# Side-chain swaps in a minibinder against an ArsR family regulator

The target is a bacterial ArsR family transcriptional regulator.

Target sequence: MNIEGLKTEIQQVSLILKSLSNPKRLTALCAMCEGEKSVGELEGIVGISQSALSQHLAKMREDNLVKTRRDAQTIYYSVSHPHVLDMIEYLSELCARNANSKAASPEA

Starting binder: MKIIFNNESIKLLGILFEILSGYLEMGEFDNPEEFKKYVKEEIEEYGITKEEKKQLLENAKKVFKILGLDEKSEKFLEVLKEFIEE

All structures here are modelled, and every effect on binding is predicted from them, not measured.

## Helix 1 and its flanking loops

The first mutant is G27L, in the loop after the binder's helix 1, where Gly27 has no lasting contact with the target. In this binder, G27L is predicted to reduce binding, so the starting design remains the baseline. No reliable bound arrangement emerges. The loop may need glycine's backbone freedom, but the contacts cannot tell us.

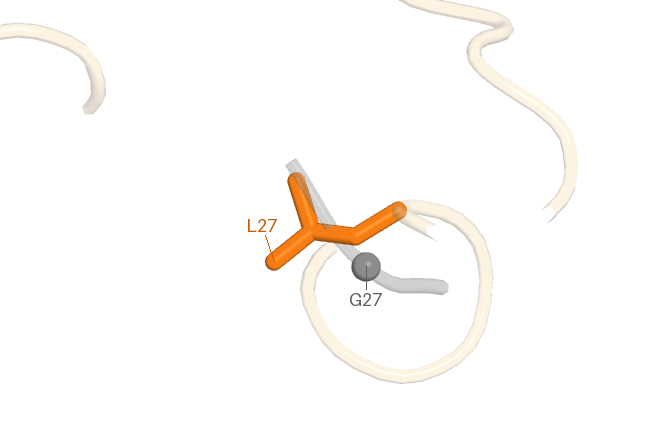
G27L is overlaid on the earlier pose, old side chain gray and new orange, with no target residue (blue in close-ups) near enough to draw. Throughout, dashed lines are the polar contacts of just the one model drawn; the text counts only contacts that most of the models share.

In I4P/F17Y/L24I, the binder's loop residue Ile4 starts out grazing target Glu34. On helix 1, Phe17 lies against target Leu17, Leu20, Ser21, Leu26 and Met87, and Leu24 against target Ile10. Introducing these swaps lowers the predicted affinity and leaves the binder's placement uncertain. Burying a hydroxyl in that largely nonpolar patch could be costly here, though either other swap could be responsible.

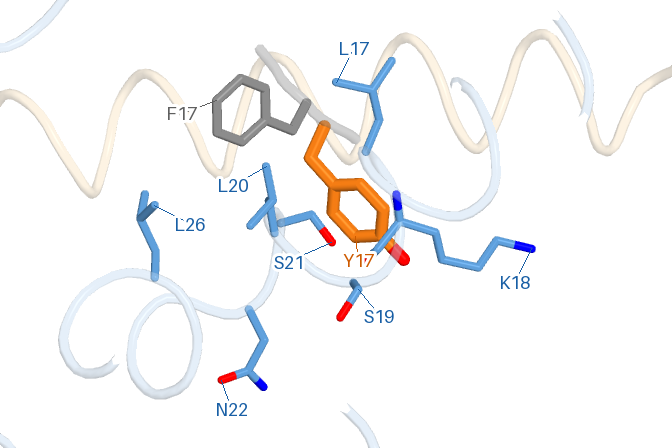
F17Y is overlaid on the earlier pose among target Leu17, Lys18, Leu20, Ser21 and Leu26.

E28L replaces Glu28, a binder loop residue with no regular partner on the target. Taken alone, this mutant may well bind more tightly than the baseline, by prediction, and it becomes the new baseline. Leu28 finds no regular partner either, while binder Met1, Ile3 and Phe17 lose target Glu89, Cys33 and Met87, respectively. The contacts do not explain the gain.

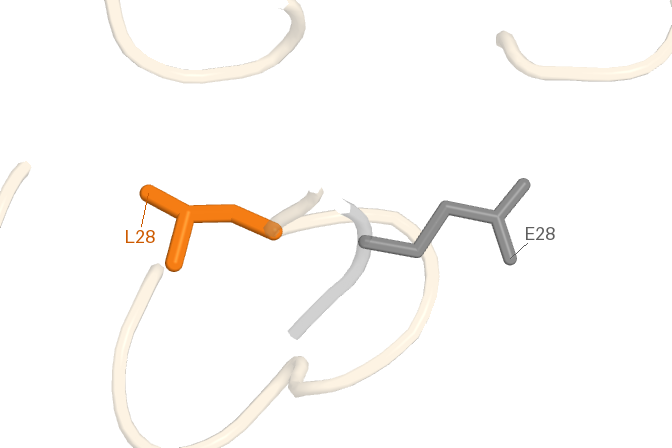
E28L is shown with no target residue close enough to draw.

M1S/F5E/E18A changes the binder's N-terminal loop, where Met1 brushes target Glu34 and Phe5 rests on target Cys30, along with Glu18 of helix 1, which just reaches target Ser21. The mutant probably binds worse, as modelled, and is dropped. Ser1 grazes target Ile45, Ala18 still skims target Ser21, and Glu5 has no partner. Losing the ring's packing with too little in return may be the cost, although binder Ile4 picks up target Thr27 and Phe17 regains target Met87.

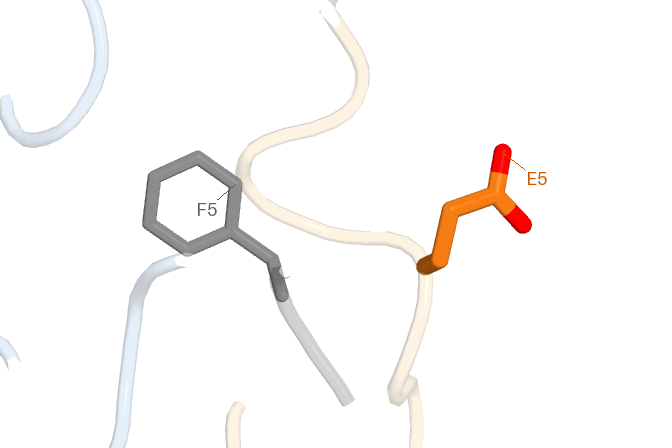
F5E is shown with the old binder superposed on the new pose and no target residue in range.

## The faces of helices 1 and 3

E25N/N59F/I66A spans two binder helices. Glu25 on helix 1 grazes target Ser14; on helix 3, Asn59 brushes target Leu91 and Leu94, and Ile66 sits against target Met87 and Tyr90. In this binder, the combination is expected to reduce binding sharply, and it is set aside. No dependable complex forms. Alanine may leave a hollow where isoleucine was, and the new phenylalanine may crowd its neighbours, but the effects cannot be separated.

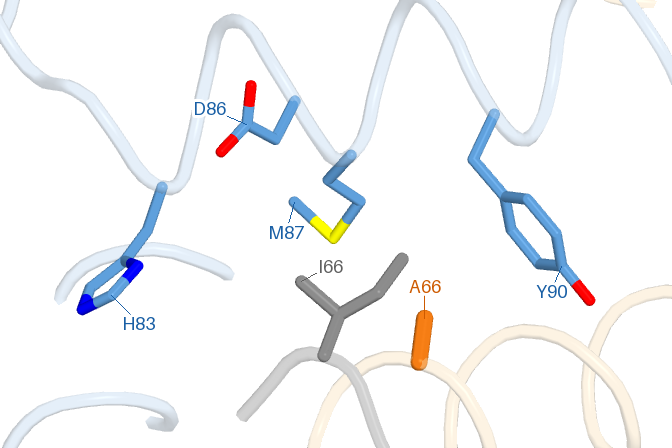
I66A is shown beside target His83, Asp86, Met87 and Tyr90.

I10K/L13V/F17M runs along one face of binder helix 1. Ile10 covers target Pro23 and Leu26, Leu13 meets target Leu26 and Leu91, and Phe17 touches target Leu17, Leu20, Ser21, Leu26 and Leu91. Introducing the three greatly decreases the computed affinity, and none is kept. The docking becomes unreliable, plausibly because a charge enters a hydrophobic surface just as two neighbouring side chains lose bulk.

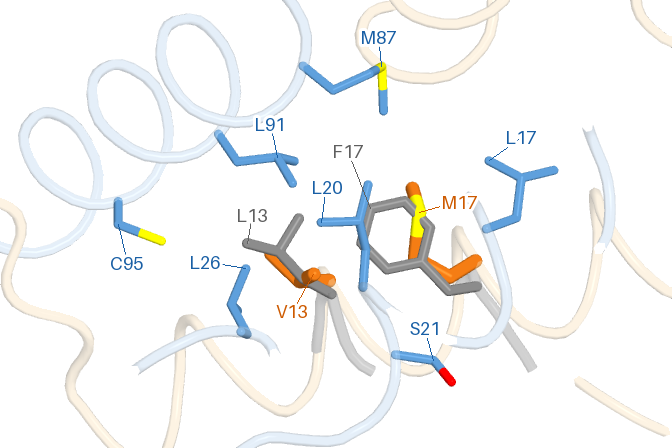
F17M and L13V are shown with target Leu17, Leu20, Ser21, Leu26, Met87, Leu91 and Cys95.

F17L/N59S/L69F alters the same Phe17, the lightly engaged Asn59, and binder Leu69, a loop residue skimming target Val13. This mutant may well bind far less tightly than the baseline, the prediction suggests. It has no trustworthy placement. Every mutant so far that replaces Phe17 has suffered, which hints that the ring suits this arrangement, but each carries other swaps too.

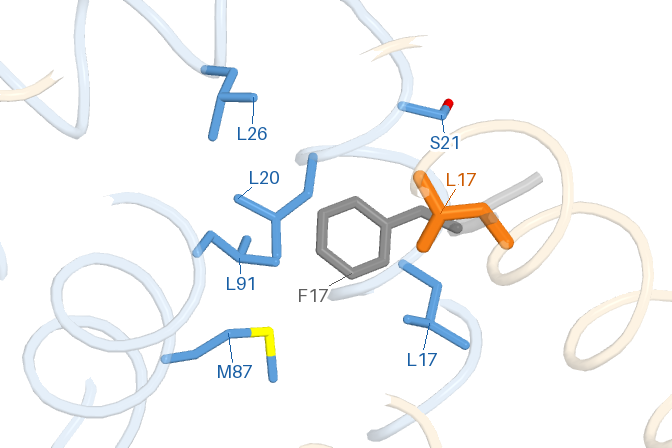
F17L is shown among target Leu17, Leu20, Ser21, Leu26, Met87 and Leu91.

## The N-terminal loop and the neighbouring helices

M1Q changes only the binder's first residue, which brushes target Glu34. The mutant probably binds about equally well, as computed, and the baseline stands. Gln1 holds no contact. Binder Ile3, Phe5 and Asn59 gain packing on target Cys33, Ile88 and Leu91, respectively, while binder Lys72 leaves target Ile10. The terminal side chain seems to matter little.

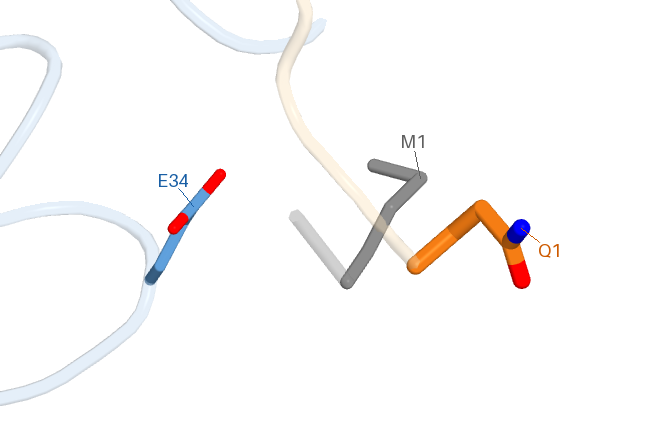
M1Q is shown near target Glu34.

L13A/E18D/I66V shortens three binder side chains: Leu13, on target Leu26 and Leu91; Glu18, at the edge of target Ser21; and Ile66, on target Met87 and Tyr90. In this binder, the set reduces predicted binding and is discarded. Ala13 hardly reaches its old partners, Val66 trades target Tyr90 for His83, and Asp18 forms a salt bridge with target Lys18. The new ion pair apparently does not repay the thinner hydrophobic packing.

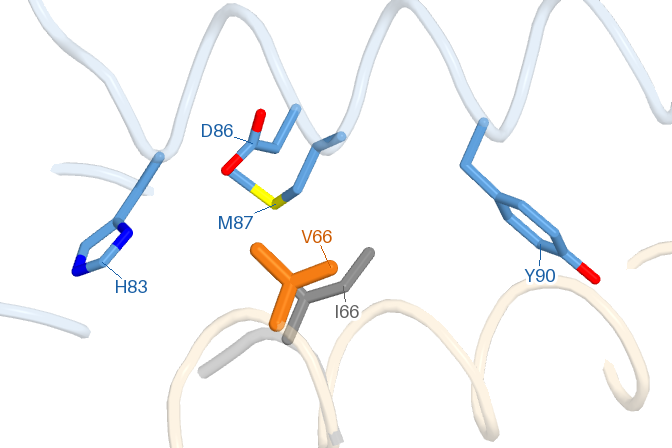
I66V is shown against target His83, Asp86, Met87 and Tyr90.

F5Q/E18A/E58Q replaces binder Phe5, which leans on target Cys30, the same Glu18, and Glu58 of helix 3, which has no stable target contact. Introducing these swaps cuts the expected affinity steeply, so the baseline holds. The binder finds no clear seat. Loss of the ring may contribute, but the contacts do not explain why this fares worse than M1S/F5E/E18A.

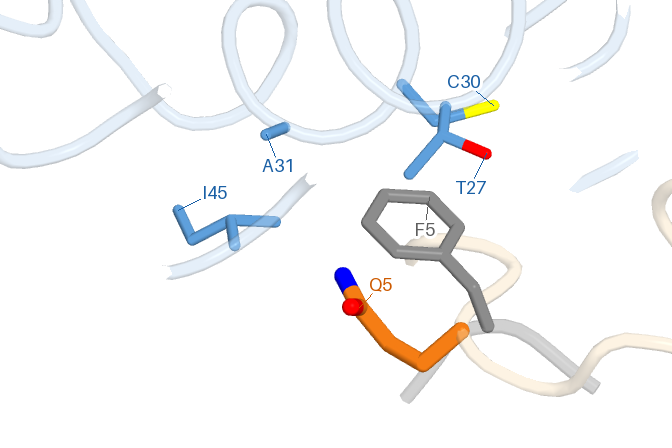
F5Q is shown with target Thr27, Cys30, Ala31 and Ile45.

E18T/S21H/L67R combines that peripheral Glu18 with two well-engaged positions. Binder Ser21, on helix 1, hydrogen-bonds to target Ser14 and lies against target Leu17 and Lys18. Binder Leu67, on helix 3, nestles among target Val13, Leu17 and Met87. The mutant may well bind much more weakly than the baseline, by prediction, and is not kept. No convincing complex results. Histidine may be too large for the serine's niche, and arginine would bring a charge into a nonpolar one.

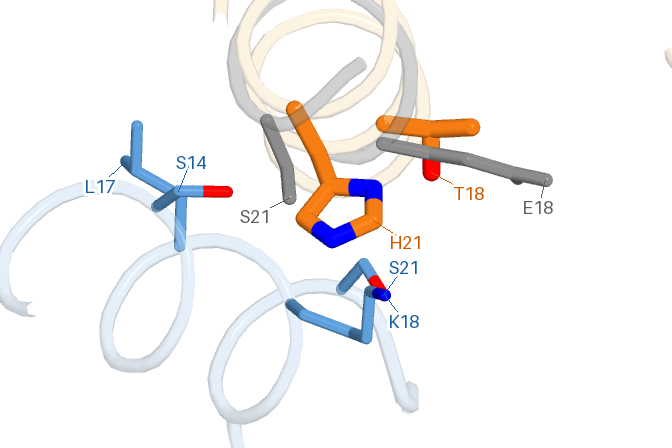
S21H and E18T are overlaid on the earlier pose beside target Ser14, Leu17, Lys18 and Ser21.

In F5A/L24A/Q55E, binder Phe5 starts on target Cys30, Leu24 on target Ile10 and Val13, and Gln55 of helix 3 just within reach of target Leu94 and Asn98. The modelled mutant probably binds worse, leaving the baseline unchanged. It docks differently, with Ala24 against target Lys7 and neither Ala5 nor Glu55 engaged. Trimming two widely separated hydrophobic contacts may let the binder slip.

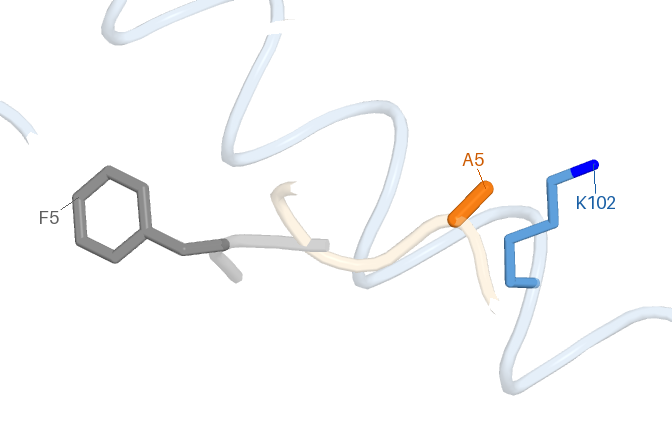
F5A is shown near target Lys102, with the old binder superposed on the new pose.

F5E/F17Y/L67F revisits three binder positions: Phe5 on target Cys30, Phe17 in the patch around target Leu20 and Leu26, and Leu67 on target Val13, Leu17 and Met87. Introducing them together increases the predicted affinity, and all three enter the baseline.

The binder shifts on the target. Tyr17 now lies along target Ser14, Leu17 and Lys18, a more polar setting that may suit its hydroxyl. Phe67 spreads over target Val13, Ile16, His83 and Met87. Glu5 is unengaged, but binder Met1 takes up target Cys30 and Ile3 gains target Leu26 and Leu91, while helix 1 gives up some packing. F5E and F17Y each appeared in a losing mutant, so their effects may depend on their company. It is tempting to credit L67F, but no mutant isolates it.

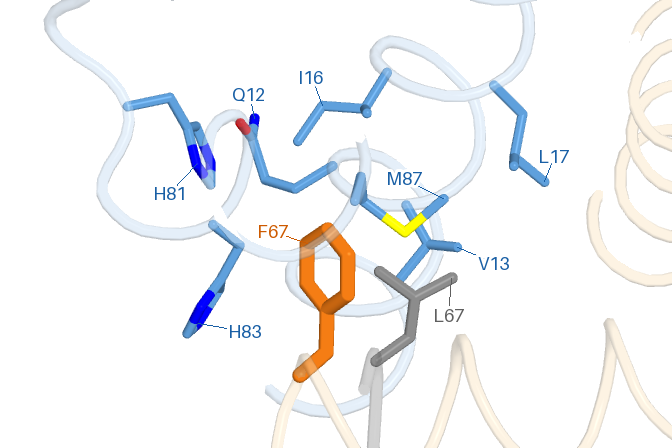
L67F is shown among target Val13, Ile16, Leu17, His83 and Met87.

## The target's C-terminal helix and the interface rim

M1S/S9I/V39A changes binder Met1, now on target Cys30 and Ala31; Ser9 of helix 1, which grazes target Leu91, Leu94 and Asn98; and Val39 of helix 2, which has no lasting target contact. Introducing this set raises the computed affinity, and it is carried forward. Ile9 packs against target Leu94 and Cys95, and binder Leu13 gains target Leu20 and Ser21, though binder Asn6 loses target Cys95. Neither Ser1 nor Ala39 engages the target. A larger nonpolar side chain at position 9 is the likeliest explanation, though it is not tested alone.

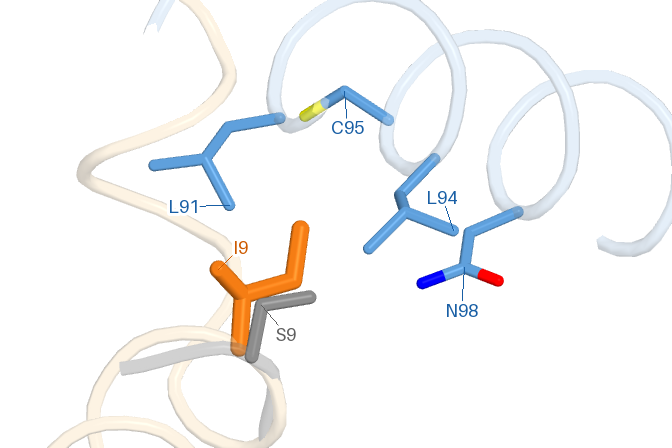
S9I is shown facing target Leu91, Leu94, Cys95 and Asn98.

In S21A/N59H/K62R, binder Ser21 by now only brushes target Ser14. Binder Asn59 and Lys62, on helix 3, both lie against target Tyr90, and Asn59 also hydrogen-bonds to it. This mutant may well bind far less tightly than the baseline, as modelled, and is dropped. His59 keeps the hydrogen bond and packs against target Leu94, Arg62 stays on target Tyr90, and Ala21 meets target Gln11. The binder moves, however, and its Ile3, Ile4 and Ile9 lose target Leu91, Leu26 and Cys95, respectively. That may be the cost, but other contacts form, so the size of the drop is not well explained.

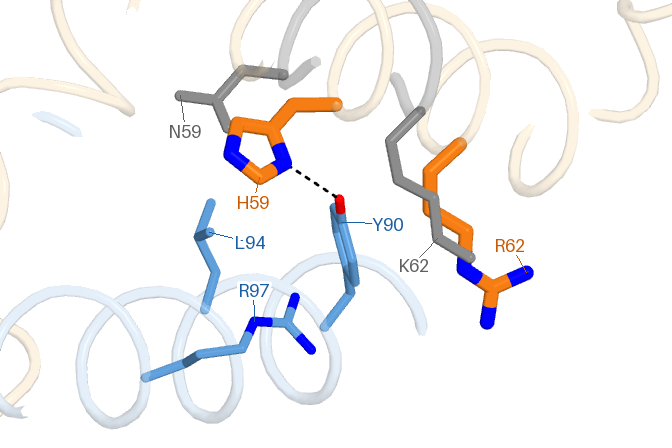
N59H and K62R are shown with target Tyr90, Leu94 and Arg97.

I4F/G27L/K62R replaces binder Ile4, which rests on target Leu26 and Thr27, the unengaged Gly27, and Lys62, on target Tyr90. The mutant probably binds worse, by prediction, and is not adopted. Yet Phe4 adds target Cys30, Leu27 reaches target Leu6, and Arg62 adds a salt bridge to target Glu93. Binder Gln55 does lose its hydrogen bond to target Arg97. Since G27L also lost on its own, a strained loop is a reasonable suspicion.

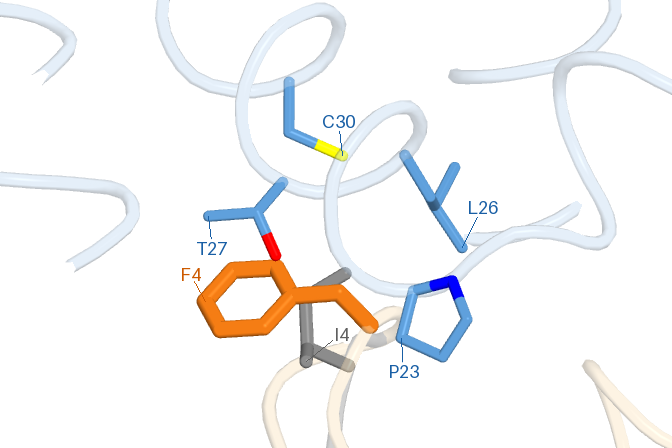
I4F is shown beside target Pro23, Leu26, Thr27 and Cys30.

## The whole interface

The best design carries M1S/F5E/S9I/F17Y/E28L/V39A/L67F. It has a confidently modelled interface and is predicted to bind far better than the starting binder.

Final sequence: SKIIENNEIIKLLGILYEILSGYLEMGLFDNPEEFKKYAKEEIEEYGITKEEKKQLLENAKKVFKIFGLDEKSEKFLEVLKEFIEE

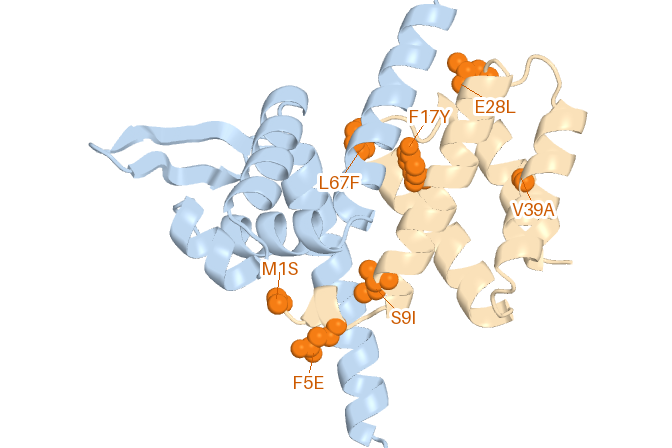
The final complex is shown with the target pale blue, the binder pale orange, and side chains that differ from the start as orange spheres.

The predictions favor a broad hydrophobic face. At one end, binder Ile3, Ile4, Ile9, Ile10 and Leu13 supply sizeable aliphatic side chains to the surface around target Leu20, Leu26, Leu91, Leu94 and Cys95. Binder Leu16, Leu20, Leu24 and Leu28, the last now in contact, follow the target's first helix from Leu17 back to Leu6. Aromatic rings are favored at binder positions 17 and 67, with tyrosine beside target Ser14 and Lys18, and phenylalanine over target Val13, Ile16 and His83. Binder Val63 and Ile66 cover target Met87.

Polar partners line the rim. Binder Gln55 and Asn59 hydrogen-bond to target Tyr90, Gln55 and Glu58 engage target Arg97, and Lys72 pairs with target Glu9. Binder positions 1 and 5 can be polar in this arrangement.

The predictions argue against leucine in place of binder Gly27. Less certainly, because those swaps came in groups, they disfavor positive charges at binder positions 10 and 67, smaller side chains at 13, 24 and 66, and replacing Asn59 or Lys62. They favor keeping the hydrophobic face intact over adding salt bridges at its edge.